Scientist: The target is acyl carrier protein from Pseudobdellovibrionaceae.

Target sequence: MNQYSTQVVDIVNNILHEKFEVPKDALVPTANLKEDLQLDSLDFVDMFILLEQETGKNPQNVDFMKIKNLGDIYQLVSELTVQETVN

Starting nanobody, numbered sequentially along the chain: QVQLVESGGGLVQAGGSLRLSCAASGFTAIRLAYGWYRQAPGKEREFVAAITAERGNAYYADSVKGRFTISRDNAKNTVYLQMNSLKPEDTAVYYCAVRALDFARGGRIFYYWGQGTQVTVSS

Computed backbone of the complex, before any changes:
């Protein structure tokens, strides 16, 4: 079941492949960001900035503790593309 | 009580320079990144630059690359934006922002925003 547009998947996968050197064949929704993709907690900070830059949206109220697998990133980006910015 | 105070805005001729500063205080949350954003009349707020607090990695919008430089001073809890070769299209209210992990608010990441400083670039 594909809950994510091709655009969302492409944005995220391009960042991970081009900026974090993740092999394309490792980019599956069930991949664990730390264990399978070898991204540490500081890499998440850089990744969120890059996502903000690409989407033009400022995420608010992000549940950091829920972000474990690549599919969680796809979900976040999907929500950002329809979310209005709040203070 | 979180406070972000921007300074350094003003009126400048095209081709000129300005340096914005933002002092951050009152944070009980873990600061992850500092950013500068801008909003021109009738437009959405847009990303200008960001710098990660721990590693100091800097990121820029394409429209400002090579002209703007973000930096931070962790000892002073201050972030700077050096703006060179200014153009009329850089005219906007510039906002400082801090992205923080706030355990008092459920361990969630929030943006905290300053009130903004006006930058006007005349042709």
């Amino acid at each position: 079941m594909n809950q994510y547009s091709t655009q969302v998947v492409d944005i995220v996968n391009n960042i991970l492949h081009e900026k974090f050197e993740v092999p394309k064949d490792a980019l599956v929704p069930t991949a664990n960001l730390k264990e399978d993709l070898q991204l540490d907690s500081l890499d998440f900070v850089d990744m969120f900035i890059l996502l903000e830059q690409e989407t033009g949206k400022n995420p608010q109220n992000v549940d950091f503790m829920k972000i474990k697998n690549l599919g969680d990133i796809y979900q976040l980006v999907s929500e950002l593309t329809v979310q209005e910015t709040v203070n | 009580q979180v406070q972000l105070v921007e300074s350094g805005g003003g009126l400048v001729q095209a081709g000129g320079s300005l340096r914005l500063s933002c002092a951050a205080s009152g944070f009980t949350a873990i600061r992850l990144a500092y950013g500068w954003y801008r909003q021109a009349p009738g437009k959405e707020r847009e990303f200008v630059a960001a710098i990660t607090a721990e590693r100091g990695n800097a990121y820029y919008a394409d429209s400002v690359k090579g002209r703007f430089t973000i930096s931070r001073d962790n000892a002073k809890n201050t972030v700077y934006l050096q703006m060179n070769s200014l153009k009329p299209e850089d005219t906007a209210v510039y906002y400082c922002a801090v992205r923080a992990l706030d355990f008092a608010r459920g361990g969630r990441i929030f943006y905290y925003w300053g009130q903004g400083t006006q930058v006007t670039v005349s042709s």

Colleague: All structures and outcomes here are computed rather than measured, with each effect coming from a comparison of predicted interfaces.

Scientist: What happens with L32M+T52H+F110T+Y111G in the nanobody?

Colleague: That candidate ranks lower than the start, which remains the baseline. Binder Met32 keeps leucine's contact with target Val45, and His52 adds a hydrogen bond to the target's Leu42 backbone. In CDR3, however, Thr110 only grazes target Asn61, and Gly111 gives up tyrosine's hydrogen bonds to target Glu52 and Gln60. Losing those aromatic side chains may outweigh the gains.

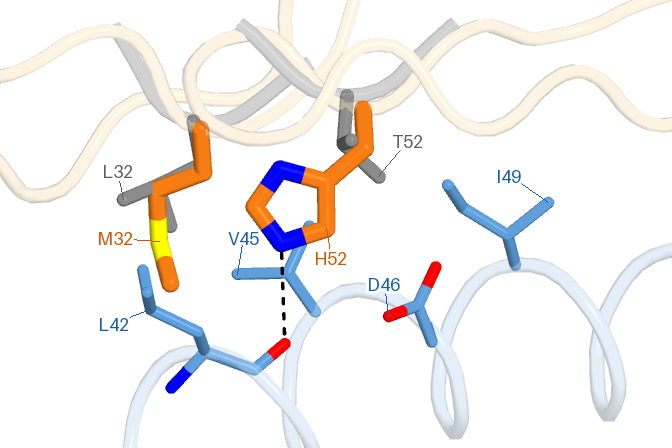
T52H and L32M near target Leu42, Val45, Asp46 and Ile49, with old side chains gray, new ones orange and target residues blue. Dashes in these pictures mark polar contacts in a single prediction; the discussion ignores those that don't recur across predictions.

Scientist: And L32F+R55Q+G107A+F110S?

Colleague: It is predicted to be very damaging, and the model cannot place the nanobody reliably. In the baseline, CDR2's Arg55 forms salt bridges with target Asp40 and Asp43. Neutral glutamine cannot supply that charge, which is one possible cause among these mutations.

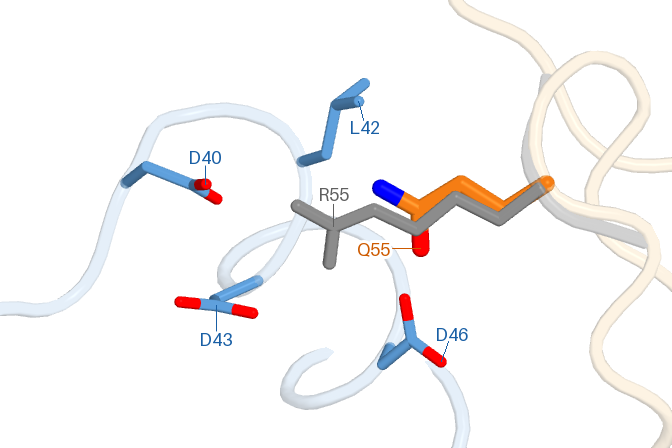
R55Q laid onto the baseline pose, beside target Asp40, Leu42, Asp43 and Asp46.

Scientist: What about Y59R?

Colleague: The candidate is far less likely to bind, by the model, and has no dependable pose. Binder Tyr59, in CDR2, hydrogen-bonds to target Asp46 and rests against Ile49 and Leu50. Arginine might seem to suit an aspartate, but it probably cannot replace the ring on that hydrophobic stretch of helix.

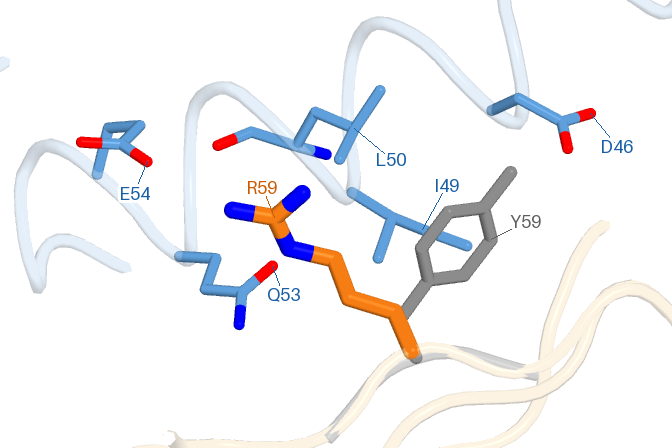
Y59R laid onto the baseline pose, near target Asp46, Ile49, Leu50 and Gln53.

Scientist: How does L32K+A33E in CDR1 fare?

Colleague: It ranks much lower, with its placement uncertain. Binder Leu32 sits against target Val45, while Ala33 just brushes Val45 and Ile49. Putting charges against those nonpolar side chains would plausibly cost hydration with little in return.

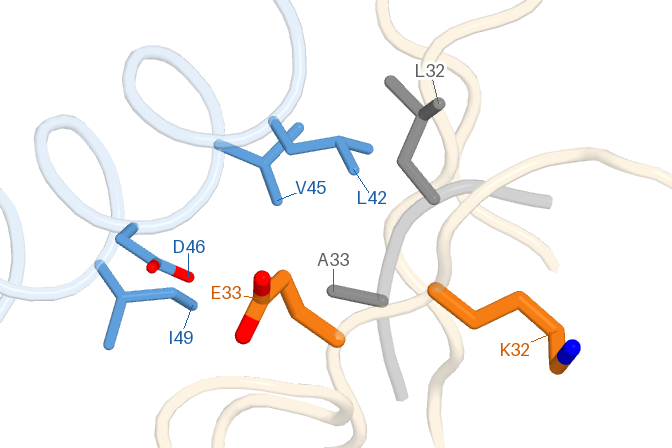
A33E and L32K near target Leu42, Val45, Asp46 and Ile49.

Scientist: Suppose CDR3 takes G107K+R108H+Y111R.

Colleague: Binding is predicted to be much weaker, and no convincing complex emerges. The mutations remove binder Arg108, which pairs with target Asp63, and Tyr111, which hydrogen-bonds to target Glu52. Lysine may also crowd the spot where glycine skims target Asp63 to Met65. Their effects can't be separated.

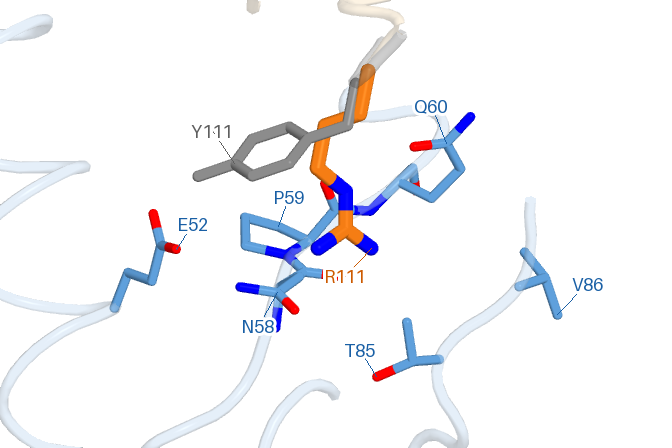
Y111R laid onto the baseline pose, near target Glu52, Asn58, Pro59 and Gln60.

Scientist: What does L32Q+Y59L+I109L+Y111F do?

Colleague: This set is predicted to be severely damaging, again without a reliable pose. Neither binder Leu59 nor Phe111 has the tyrosine hydroxyl to offer target Asp46 or Glu52. Gln32 brings a polar group to target Val45, and Leu109 reshapes the side chain facing target Phe48 and Phe64. Even conservative-looking swaps can remove useful chemistry.

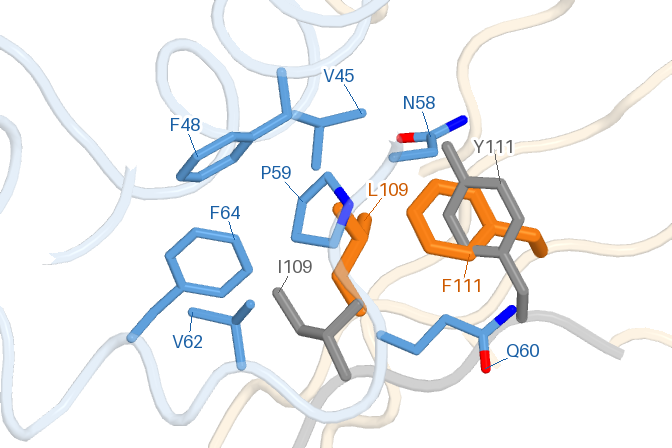
I109L and Y111F near target Val45, Phe48, Asn58, Pro59 and Phe64.

Scientist: And A58E+R108L+I109W?

Colleague: It ranks higher and becomes the baseline. Binder Trp109 keeps isoleucine's backbone hydrogen bonds with target Asn61 and Val62, and now lies against Val45 and Val62 as well as Phe48. Leu108 still touches target Asp63 but loses the salt bridge, and Glu58 makes no lasting contact. The larger ring may fill the hydrophobic patch better, though it isn't tested alone.

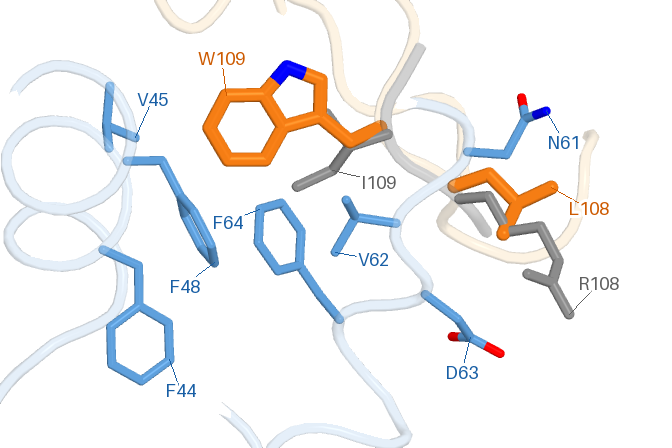
I109W and R108L near target Val45, Phe48, Asn61, Val62, Asp63 and Phe64.

Scientist: From there, what about N57D+Y111W?

Colleague: The pair is predicted to bind more weakly. Binder Asn57 hydrogen-bonds to target Asp46, whereas Asp57 sets a negative charge beside it. Trp111 lies against target Pro59 and Gln60 but drops tyrosine's hydrogen bond to Glu52. Either change could hurt.

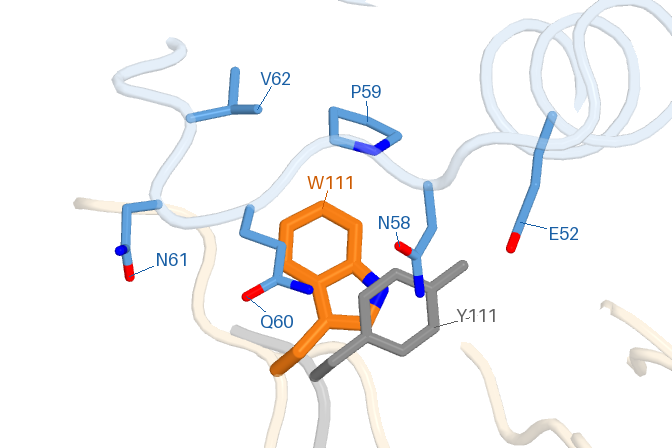
Y111W near target Glu52, Asn58, Pro59 and Gln60.

Scientist: How about N57D+Y59F+G107T+Y111R?

Colleague: That ranks far lower. Binder Asp57 again faces the like charge of target Asp46, and Phe59 keeps its packing but loses the hydrogen bond to that same aspartate. Thr107 gains hydrogen bonds to target Asp63 and Phe64, and Arg111 forms a salt bridge with Glu52. Those gains apparently fail to compensate, perhaps because Asp46 is so poorly matched.

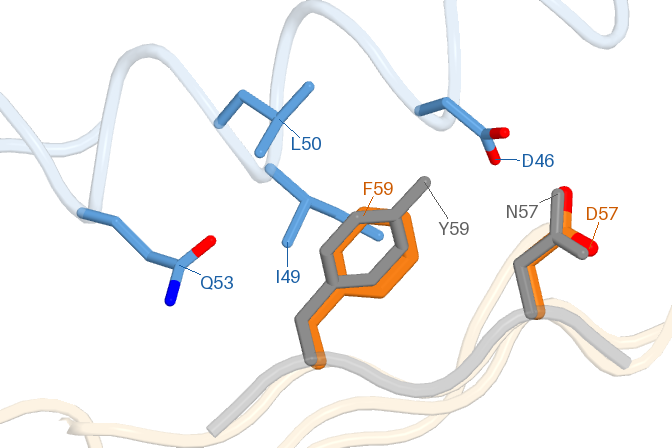
Y59F and N57D near target Asp46, Ile49, Leu50 and Gln53.

Scientist: What comes of R99M in CDR3?

Colleague: It is predicted to be advantageous and is carried forward. Binder Arg99 had a salt bridge with target Glu52, while methionine only brushes Ile49, and binder Trp109 gains contact with target Pro59. The contacts don't fully explain the improvement. Possibly a neutral side chain suits this nonpolar neighbourhood, with binder Tyr37 and Tyr111 already serving target Glu52.

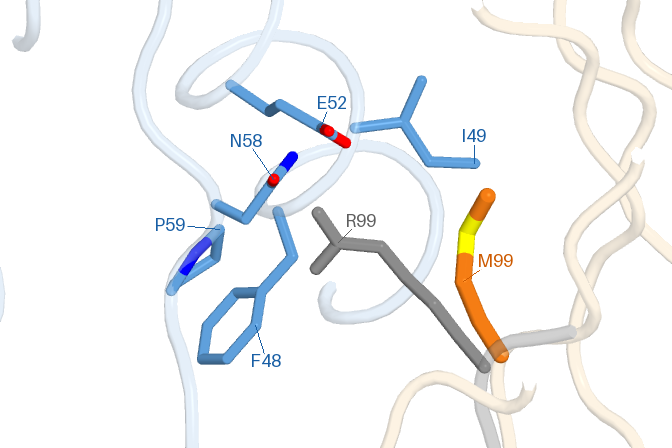
R99M near target Phe48, Ile49, Glu52 and Pro59.

Scientist: And G107S?

Colleague: It is predicted to be tolerated, ranking about level, so the baseline stays. Binder Gly107 barely meets target Val62 and Phe64, whereas serine makes a backbone-to-backbone hydrogen bond with Phe64. That new bond brings no evident benefit here.

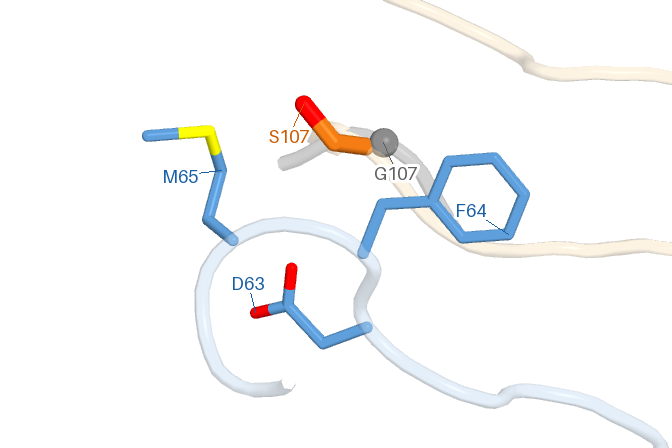
G107S beside target Asp63, Phe64 and Met65.

Scientist: What about G107S+F110M?

Colleague: This candidate is more likely to bind, by the model, and both mutations join the baseline. Binder Ser107 makes the same backbone bond, and Met110 settles against target Gln60 and Asn61, where phenylalanine only skimmed Asn61. Since serine alone was neutral, methionine seems to make the difference, by itself or with serine. Its flexibility may help it follow the target's surface.

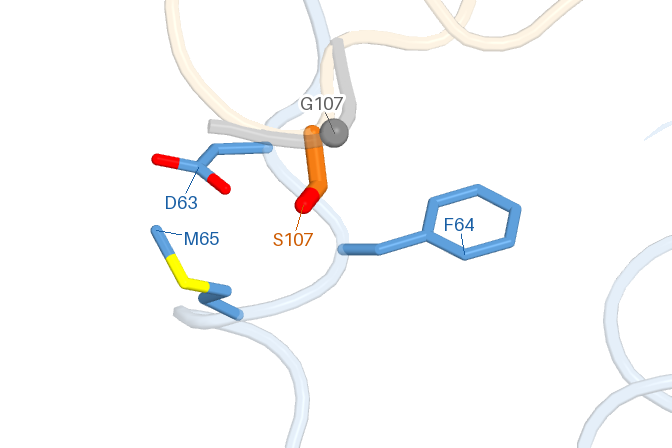
G107S with target Asp63, Phe64 and Met65.

Scientist: How does A29F+R31I compare?

Colleague: It ranks about the same and isn't kept. Neither CDR1 position has a steady contact with the target before or after, although binder Met99 now rests on target Ile49. The added hydrophobic groups seem to have nothing to pack against.

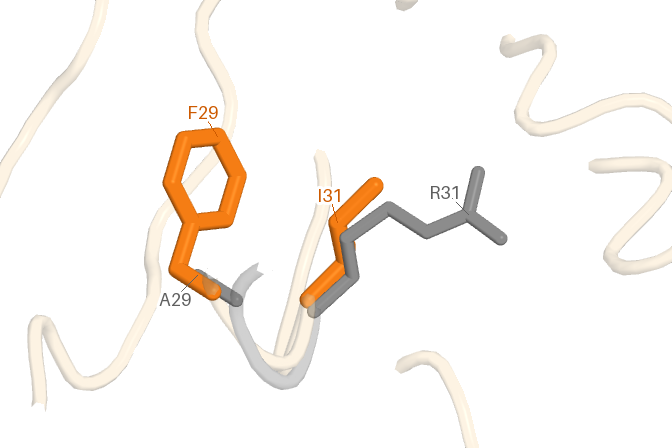
A29F and R31I, with no target residue close enough to be drawn.

Scientist: And L32I+A33N?

Colleague: Predicted binding is much weaker. Binder Leu32 now lies against both Val45 and Phe64 of the target, and isoleucine holds neither. Asn33 only grazes Val45, and binder Met110 loses target Gln60. Isoleucine's branching near the backbone may fit badly, or the polar asparagine may disturb the patch.

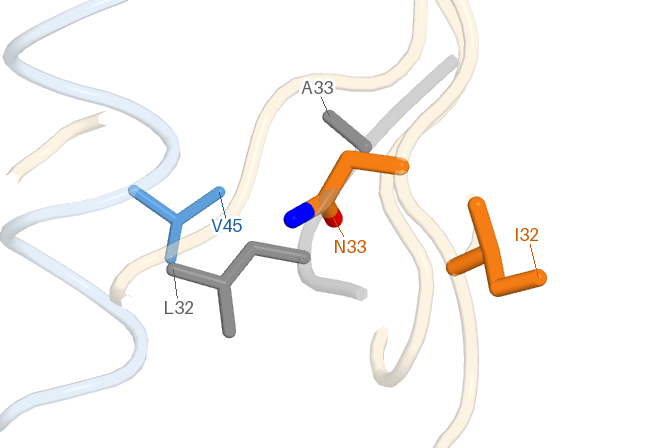
L32I and A33N near target Val45, with the old binder laid onto the new pose.

Scientist: What happens with L32I+R55I+Y59M?

Colleague: The combination is far less likely to bind, by the model, which finds no trustworthy pose. Besides altering binder Leu32, it removes Arg55's charge opposite target Asp40 and Asp43, and Tyr59's hydroxyl opposite Asp46. Hydrophobic replacements presumably leave those acids without partners.

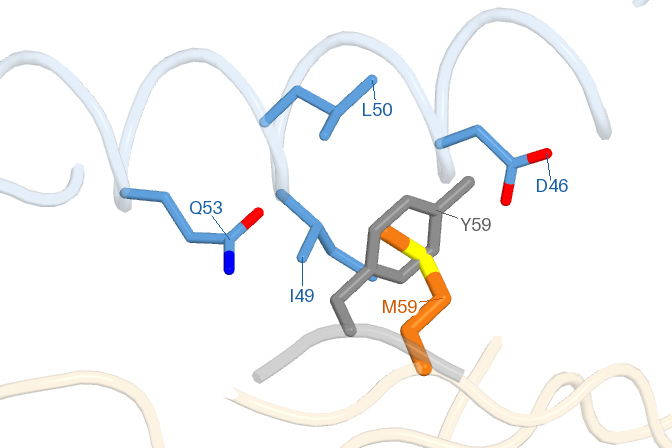
Y59M near target Asp46, Ile49, Leu50 and Gln53.

Scientist: How about L32F+E54Q+G106P+Y111R?

Colleague: It ranks lower. Binder Phe32 barely reaches target Val45, Gln54 keeps the contact with Leu42, and Pro106 loses a faint one with Met65. Arg111 pairs with target Glu52 but gives up tyrosine's packing on Pro59 and Gln60, and binder Met110 loses its contacts too. The lost packing may outweigh the salt bridge and binder Arg31's new hydrogen bond to target Ser41.

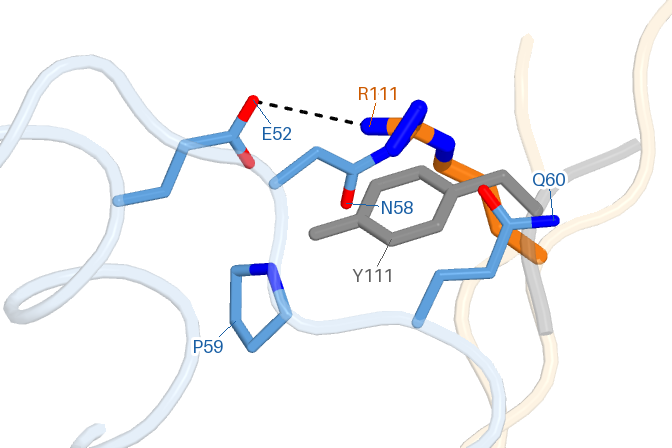
Y111R near target Glu52, Asn58, Pro59 and Gln60.

Scientist: And T52K+R55K in CDR2?

Colleague: Those are predicted to be highly damaging, leaving the pose unresolved. Lys52 puts a long, charged side chain where the binder's small threonine meets target Val45. Lys55 keeps the positive charge, but may not span target Asp40 and Asp43 as arginine's broad guanidinium group does.

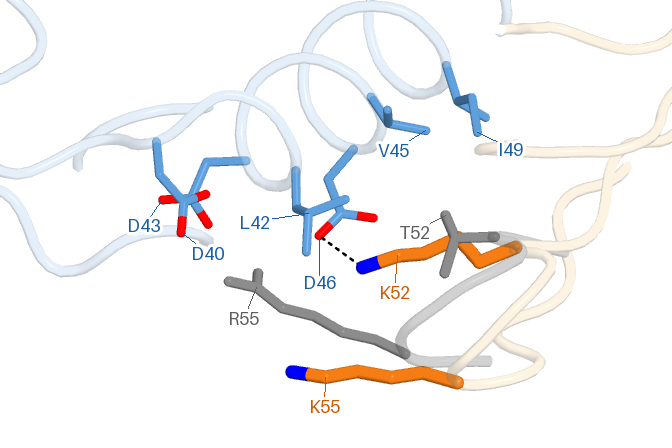
T52K and R55K near target Asp40, Leu42, Asp43, Val45 and Asp46.

Scientist: What does I30T+F103S+A104P+L108R do?

Colleague: It is predicted to bind more tightly and becomes the baseline. Where leucine only packed, the restored binder Arg108 forms a salt bridge with target Asp63 and a hydrogen bond to Asn61's backbone, despite the like charge of Lys66 nearby. Binder Ser107 gains a hydrogen bond to target Asp63, and Tyr111 regains its backbone bond to Gln60. Arginine is the likeliest contributor, but the other mutations, which make no steady target contact, could affect loop shape.

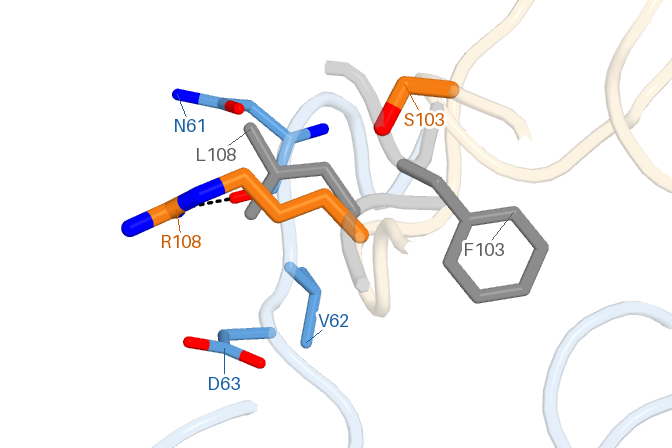
L108R and F103S, with target Asn61, Val62 and Asp63.

Scientist: Which design comes out best overall?

Colleague: That last candidate, which ranks far higher than the start and has a confidently predicted interface. It carries I30T+A58E+R99M+F103S+A104P+G107S+I109W+F110M, with position 108 back to arginine.

Its sequence is: QVQLVESGGGLVQAGGSLRLSCAASGFTATRLAYGWYRQAPGKEREFVAAITAERGNEYYADSVKGRFTISRDNAKNTVYLQMNSLKPEDTAVYYCAVMALDSPRGSRWMYYWGQGTQVTVSS

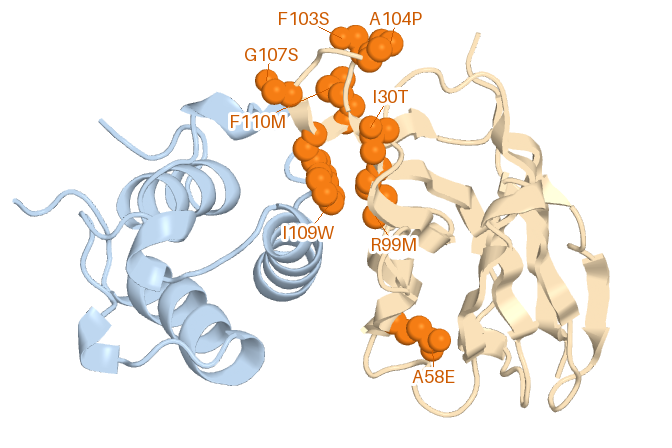
The whole final complex, with the target pale blue, the binder pale orange and side chains that differ from the start as orange spheres.

Scientist: So what does this target want from a binder?

Colleague: The predictions favor hydrophobic packing bordered by well-placed polar partners. Target Val45, Phe48 and Phe64 suit a large aromatic at binder position 109 and leucine at 32. Binder Trp109 and Ser107 also make backbone hydrogen bonds along target Asn61 to Phe64, while flexible Met110 covers Gln60 and Asn61. At binder position 99, methionine is preferred to arginine.

The target's acids are best served by binder Arg55 at Asp40 and Asp43, Arg108 at Asp63, Asn57 and Tyr59 at Asp46, and Tyr37 and Tyr111 at Glu52. Tyrosine appears to suit because it packs and hydrogen-bonds at once. The framework takes part too, with binder Phe47 against target Ile49 and Gln53.

The predictions disfavor negative charge beside target Asp46 and charged groups against Val45 and Ile49. Every candidate replacing binder Leu32, Arg55, Tyr59 or Tyr111 ranks lower, although only Tyr59 is tested alone. Extra positive charge is not enough on this acidic surface, and the favored designs place it where the surrounding packing stays intact.